# Reading a minibinder interface on a Flavobacterium deaminase

A lysine on one of the target's strands is the most distinctive residue at this site. It offers a binder both a hydrocarbon stem to lean against and a positive tip to pair with. The target is a CMP/dCMP-type deaminase domain-containing protein from Flavobacterium cyanobacteriorum, and the binder is a helical minibinder of 63 residues.

Target sequence: MNIAKNYLEYYMQQCIMIAEKALQKGNPPVGAILICNDEMIGSGEESGKTSGDVTLHAEILAVKDAIARNHTSKLRHAMMFTTHEPCLMCSYVLRHHHIPIIIYGSSVPHVGGATSHFGLLRSHSVPGWGKPPKLLSGICADECNRLSTRYAERHGRAKD

Starting binder: QDWAEASPRGRAIAQAVFENQMQEARAEASGEEDFRRMLRELVDEYRDLGMGSIAEAVLKRYQ

In silico complex, binder last:
């Protein structure tokens, strides 16, 4: 097994544990972490459905957590790991903060910032965003897809 | 700041991301010249992010 694959899966498994907590609480099963110099500088557990607040996506919460911990200046040097492809709302936040690397498990083709026609993660159209982040998809994809299936079976809805 | 120099784990992950980007460029390119153009752009992007040493290390494997 490639040593980079082991490190990628190690961090993605932490996201999956967070996503499992979200699922057990009745939220979409999304978990996200921010890593800088091997340190977790922020984490987020999806809580949008049970709160009634669409902005409480895991990725946005991870960024807010890093800011609350006084790690704002580290965001442009961080990697985000997330179980699911960031939606267009989260993609705006990640582009605003210049997150250079985004690693995800499952694609979200309806509203995903990389794979949908709303491709904000790949866009060059916003002058202040600079160059797109580098993307790596499919890390622990089978496990991340299973989380989505379990959520849909319980609630009749996949992550937006 | 070149954060590839910060840790072996961070360097390994950044190299894997670069290799994936290269594979996507290879699949998308309409020939060797187009691939080399796309690869030069990718290297420039990595330099702008402070990851130039990672890009150079991977590129040595294609010489």
């Amino acid at each position: 097994m490639n040593i980079a694959k082991n490190y990628l899966e190690y961090y993605m498994q932490q996201c999956i544990m967070i996503a499992e907590k979200a699922l057990q609480k009745g939220n979409p099963p999304v978990g996200a972490i921010l890593i800088c110099n091997d340190e977790m500088i922020g984490s987020g557990e999806e809580s949008g459905k049970t709160s009634g607040d669409v902005t409480l996506h895991a990725e946005i919460l991870a960024v807010k957590d890093a800011i609350a911990r006084n790690h704002t200046s580290k965001l442009r040097h961080a990697m985000m790991f997330t179980t699911h492809e960031p939606c267009l709302m989260c993609s705006y936040v990640l582009r605003h903060h210049h997150i250079p690397i985004i690693i995800y498990g499952s694609s979200v083709p309806h509203v995903g910032g990389a794979t949908s026609h709303f491709g904000l993660l790949r866009s060059h159209s916003v002058p202040g965003w600079g160059k797109p982040p580098k993307l790596l998809s499919g890390i622990c994809a089978d496990e991340c897809n299973r989380l989505s299936t379990r959520y849909a079976e319980r609630h009749g809805r996949a992550k937006d | 700041q070149d954060w590839a120099e910060a840790s072996p784990r961070g360097r390994a992950i950044a190299q894997a991301v670069f290799e994936n980007q290269m594979q996507e460029a290879r699949a998308e390119a309409s020939g060797e010249e187009d691939f080399r153009r796309m690869l030069r752009e990718l290297v420039d992007e990595y330099r702008d992010l402070g990851m130039g040493s990672i890009a150079e290390a991977v590129l040595k494997r294609y010489q």

That lysine, K134, faces the binder's second helix. The binder's first helix runs from target Y7, Y11 and D38 to the strand bearing L135 and L136, while its opening loop lies against target H77, M79 and I101.

All structures and effects here are computed, with each outcome resting on a model's assessment of the interface and none on measurement. Each variant makes one change to the working design, the best so far, and that change is carried forward only if the prediction improves.

## 1. I13F

I13F is predicted to bind far worse than the starting design. In the binder's first helix, I13 nestles among target Y7, L8, Y11 and M79. With phenylalanine the model finds no reliable binding arrangement, so its contacts cannot be interpreted. A rigid ring may simply be too large for a space that suits isoleucine.

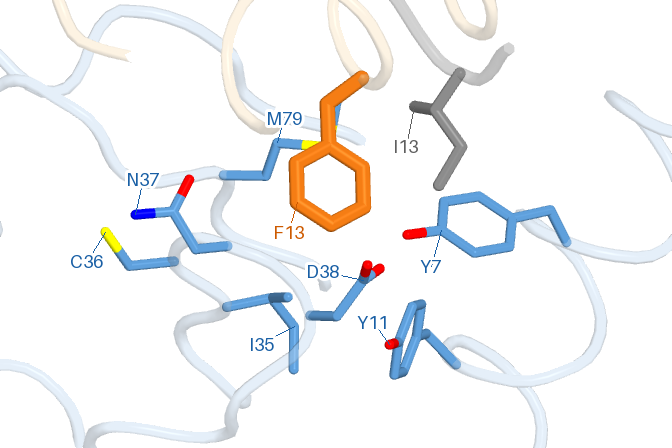
I13F near target Y7, Y11, D38 and M79, with the old side chain gray, the new one orange and target residues blue. The close-ups each come from a single predicted structure, whose polar contacts are dashed; the discussion ignores those that don't recur across predictions.

## 2. G10S

The model makes G10S far more likely to bind. Glycine at this first-helix position only grazes target D38 and M79, whereas serine forms a hydrogen bond to D38. The backbone of binder S7 also gains a hydrogen bond to target N37, although binder A12 and L42 lose their hold on target A4 and K134, respectively.

A small hydroxyl is a good partner for a carboxylate, and the added polar anchoring probably explains the gain. G10S joins the working design.

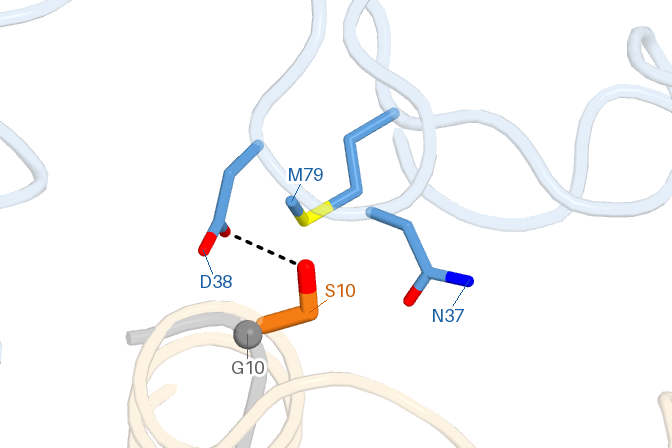
G10S with target N37, D38 and M79.

## 3. A12E

A12E is predicted to be neutral. Alanine in the first helix rests against target Y7, while glutamate only brushes I3, A4 and Y7. This suggests an edge position, where a longer, charged side chain fits without finding a useful partner. Alanine stays.

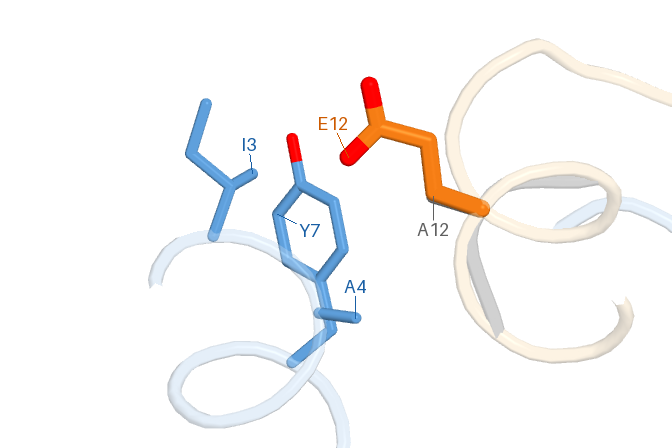
A12E beside target I3, A4 and Y7.

## 4. W3N

W3N is expected to hurt. Tryptophan in the binder's opening loop covers target H77, M79 and I101, and asparagine makes no lasting contact. Binder Q1 also leaves target H77, and binder L49 leaves K134. New contacts from binder A12, N20 and L42 do not compensate, probably because they cannot replace a broad ring lying on a largely nonpolar patch.

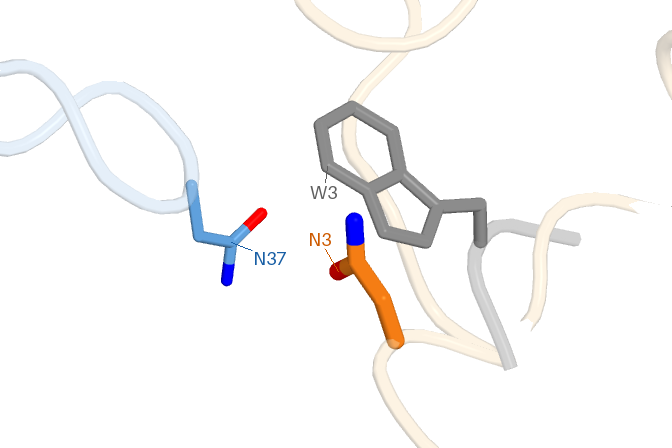
W3N near target N37, with the old binder laid onto the new pose.

## 5. E45K

With E45K, the design is predicted to bind worse. From the second helix, E45 lies along target K131 and K134 and forms a salt bridge with K134. Lysine loses the bridge and scarcely reaches K134. Binder W3 also loses target H77, and binder Q21 its hydrogen bond to the L135 backbone. The likely cause is that a positive charge now faces target lysines where an acid once paired with one.

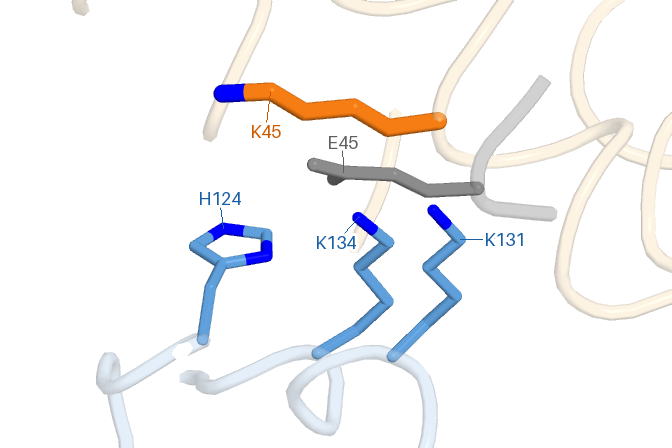
E45K with target H124, K131 and K134.

## 6. L42W

L42W is predicted to be strongly deleterious. Leucine in the second helix has only a glancing contact with target K134, and tryptophan has no consistent one. So small a local difference does not explain the outcome. However, binder Q21 loses its hydrogen bond to target L135, which hints that the bulky ring disturbs how the binder's helices sit together.

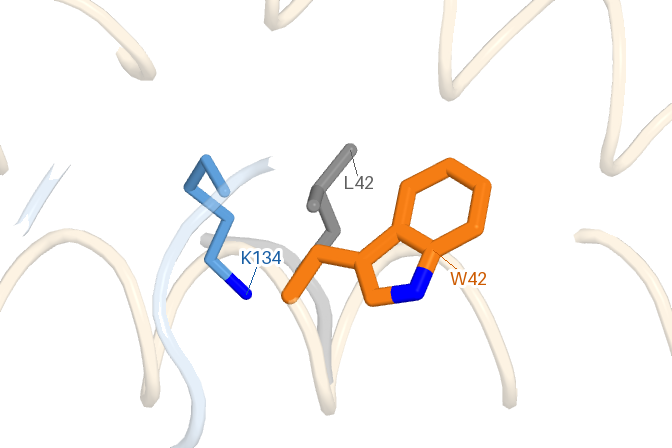
L42W next to target K134.

## 7. Q21N

Q21N is predicted to bind better. Both amides hydrogen-bond from the first helix to the backbone of target L135, so the contacts alone do not account for the gain. Asparagine is shorter by a methylene group and may make the same bond with less flexibility to give up. The working design now carries G10S and Q21N.

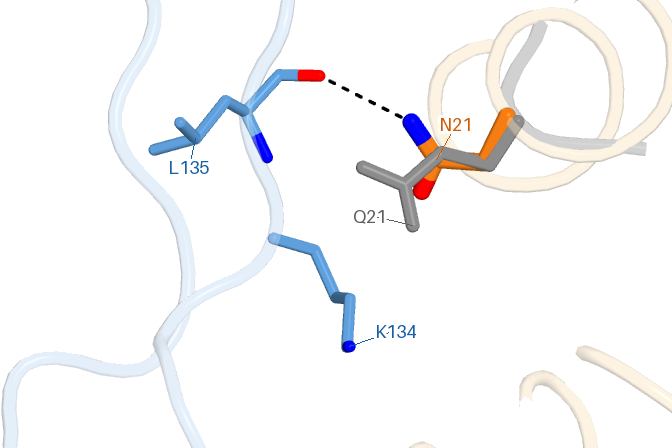
Q21N with target K134 and L135.

## 8. A12E

On this updated background, A12E is expected to make no real difference. Glutamate now rests against target Y7, just as alanine does. The stem of the side chain seems able to stand in for the methyl group, with the charge adding nothing evident. The working design keeps alanine.

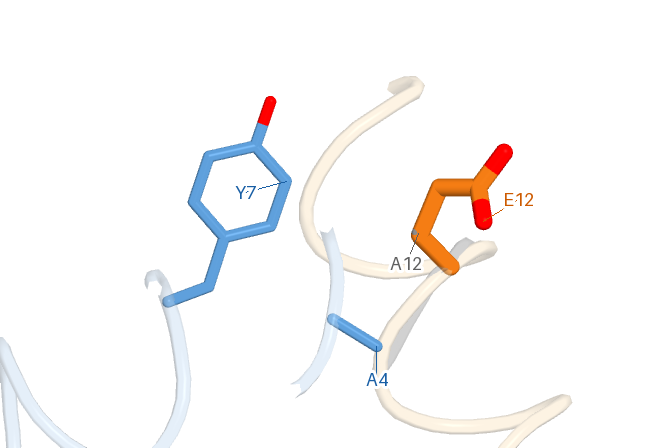
A12E beside target A4 and Y7.

## 9. V17M

By the model, V17M is far less likely to bind. Valine in the first helix sits against target I103, K134 and L136. Methionine retains these and reaches I101 and L135 too, and binder D48 gains a salt bridge with target K131.

Yet binder N21 loses its hydrogen bond to L135, binder E45 no longer lies along K134, and binder W3 slips off H77. The longer side chain may wedge the surfaces apart, gaining local contact at its neighbors' expense.

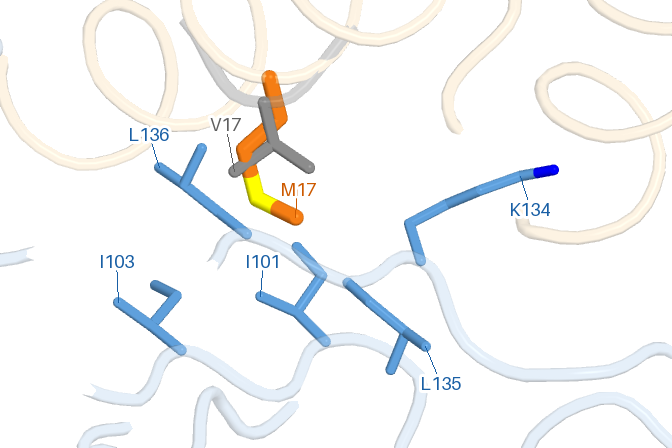
V17M among target I101, I103, K134, L135 and L136.

## 10. R9W

The change R9W is expected to hurt. Arginine, early in the first helix, stretches across target Y7, Y11 and D38 and hydrogen-bonds to Y11. Tryptophan touches the same residues and adds Y10, but its hydrogen bond goes to Y7 instead. The extra aromatic contact appears to be a poor trade for the Y11 bond and a positive charge near acidic D38.

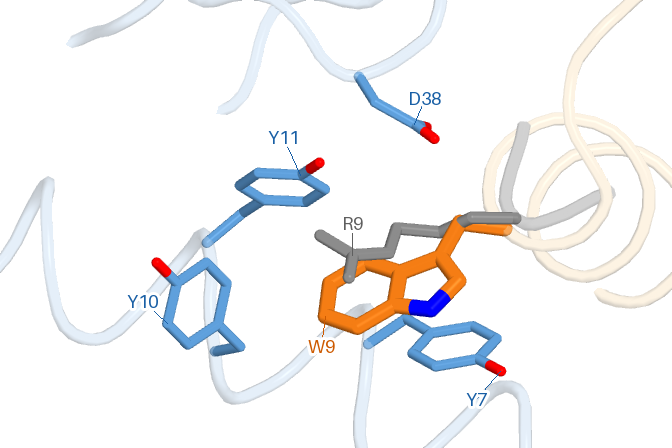
R9W with target Y7, Y10, Y11 and D38.

## 11. W3F

W3F is predicted to be deleterious. Phenylalanine preserves the loop's contacts with target H77 and I101 but no longer reaches M79. Aromatic character alone therefore seems insufficient, and the full width of tryptophan's indole may be needed to span the patch.

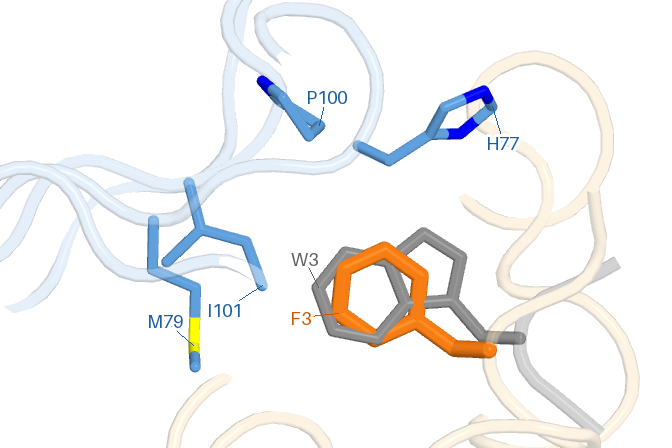
W3F against target H77, M79, P100 and I101.

## 12. R9Y

R9Y is less likely to bind, by the model. Tyrosine stays against target Y7 and D38 but gives up all of arginine's contact with Y11, including the hydrogen bond. Binder A12 also loses target Y7. Although tyrosine can donate a hydrogen bond, its stiff, uncharged side chain apparently cannot reproduce arginine's fit.

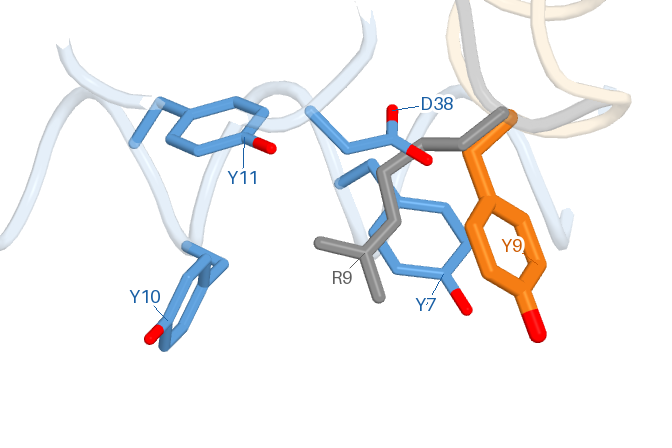
R9Y with target Y7, Y10, Y11 and D38.

## 13. W3T

For W3T, the model predicts far worse binding. Threonine keeps none of tryptophan's steady contacts with target H77, M79 and I101. As with asparagine, binder Q1 and L49 lose their partners. Binder A12 gains target A4, and binder D48 trades close packing against K131 for a salt bridge.

The uncovered patch is again the probable cause, though the contacts leave unclear why threonine fares worse than asparagine.

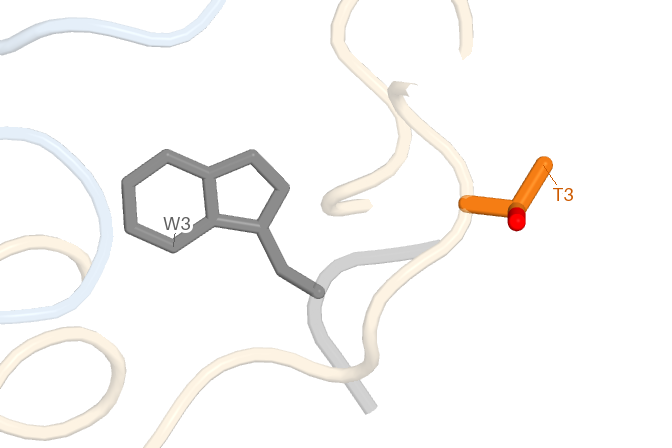
W3T with the old binder laid onto the new pose and no target residue near enough to be drawn.

## 14. E45R

E45R is expected to hurt greatly. Arginine lies against target K131 and K134 and hydrogen-bonds to the backbone of K131 and P132, but glutamate's salt bridge with K134 is gone. Binder Y46 loses K134, binder W3 loses H77, and binder D48 switches to a salt bridge with K131. Together with E45K, this suggests that negative charge at position 45 matters more than added hydrogen bonds.

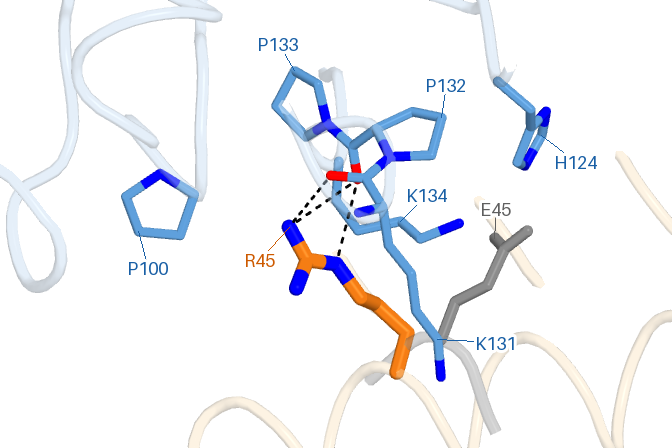
E45R near target H124, K131, P132 and K134.

## 15. R9M

R9M is predicted to bind worse. Methionine follows arginine in touching target Y7, Y11 and D38, but makes no hydrogen bond to Y11, and binder Q1 loses target H77. Nonpolar contact alone does not seem to be enough. Every replacement tried here removes both the Y11 bond and the positive charge, so their contributions cannot be separated.

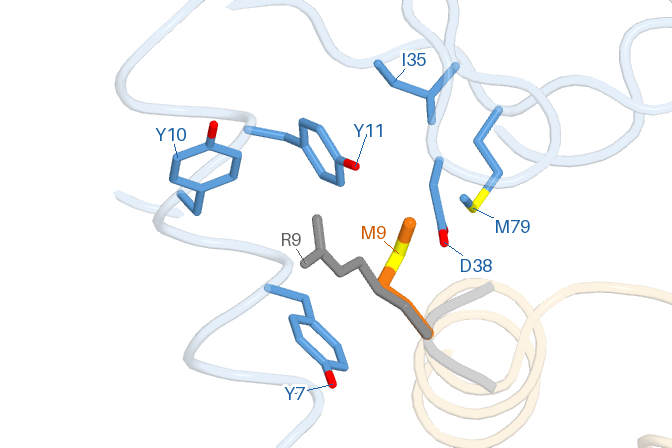
R9M with target Y7, Y10, Y11 and D38.

## 16. M51A

A large deleterious effect is predicted for M51A. Methionine reaches from the binder's third helix to target I101, and alanine makes no stable contact. Since binder W3 also touches I101, shortening M51 plausibly opens a gap in a shared hydrophobic cluster.

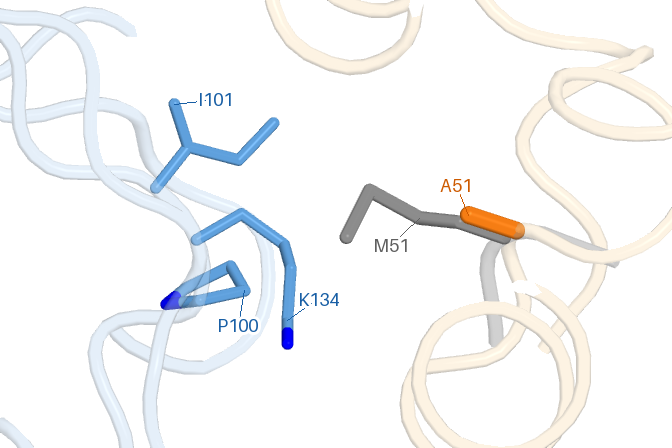
M51A near target P100, I101 and K134.

## 17. N21K

The model rates N21K as less likely to bind. Lysine still hydrogen-bonds to the backbone of target L135, so no lost bond explains the result. Its flexibility, or its positive charge near target K134, may be the cost. The predicted preference for asparagine over both glutamine and lysine is consistent with a need for a short side chain.

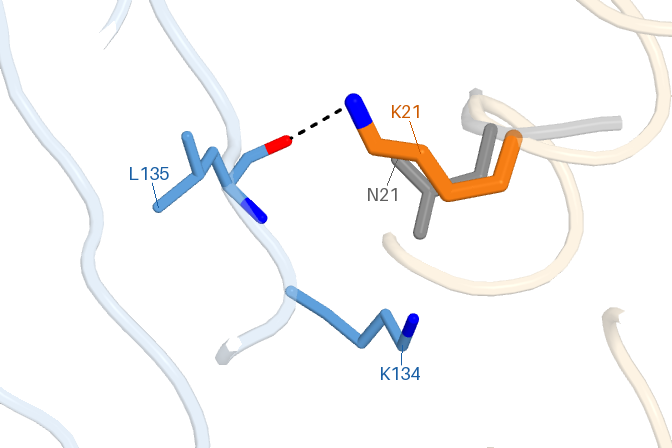
N21K with target K134 and L135.

## 18. L42K

L42K is expected to hurt. Leucine hardly meets target K134, and lysine finds no steady partner, so direct contacts again say little. With both tryptophan and lysine disfavored, a reasonable inference is that leucine's size and nonpolar character support the binder's own structure.

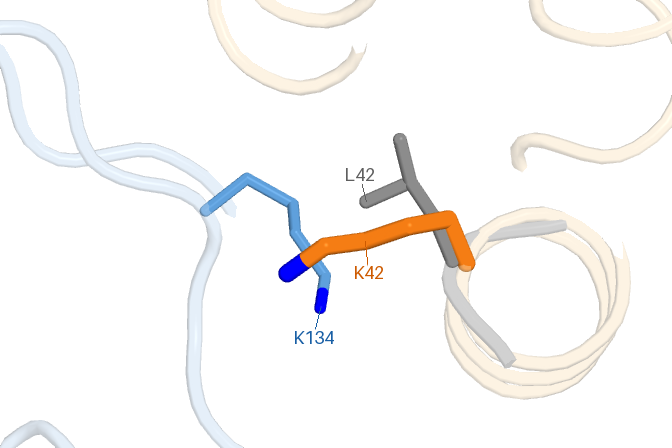
L42K next to target K134.

## The final design

The best design overall carries G10S and Q21N. It is predicted to bind far better than the starting design, and the model is confident in its interface.

Final binder: QDWAEASPRSRAIAQAVFENNMQEARAEASGEEDFRRMLRELVDEYRDLGMGSIAEAVLKRYQ

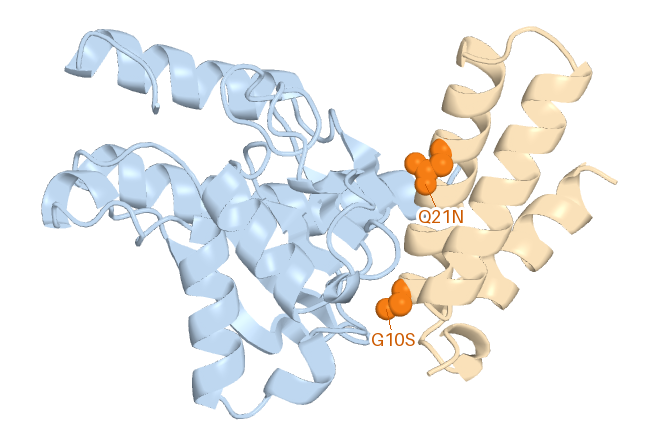
The final complex, with the target pale blue, the binder pale orange and the side chains that differ from the start as orange spheres.

## What this target wants

The predictions favor closely fitted nonpolar side chains: binder I13 against target Y7, Y11, M79 and F81, binder V17 against I103, K134 and L136, binder W3 across H77, M79 and I101, and binder M51 on I101. They also favor L42, perhaps as internal support, while position 12 accepts either alanine or glutamate.

Around these, the model prefers specific polar partners. Binder S10 supplies a small hydroxyl for target D38, and N21 a short amide for the L135 backbone. Binder R9 offers a long, basic side chain that bonds to target Y11, and E45 an acid for K134.

The changes to avoid, by these predictions, are added bulk at binder positions 13, 17 and 42, smaller side chains at 3 and 51, positive charge at 21, 42 and 45, and aromatic or nonpolar replacements for R9.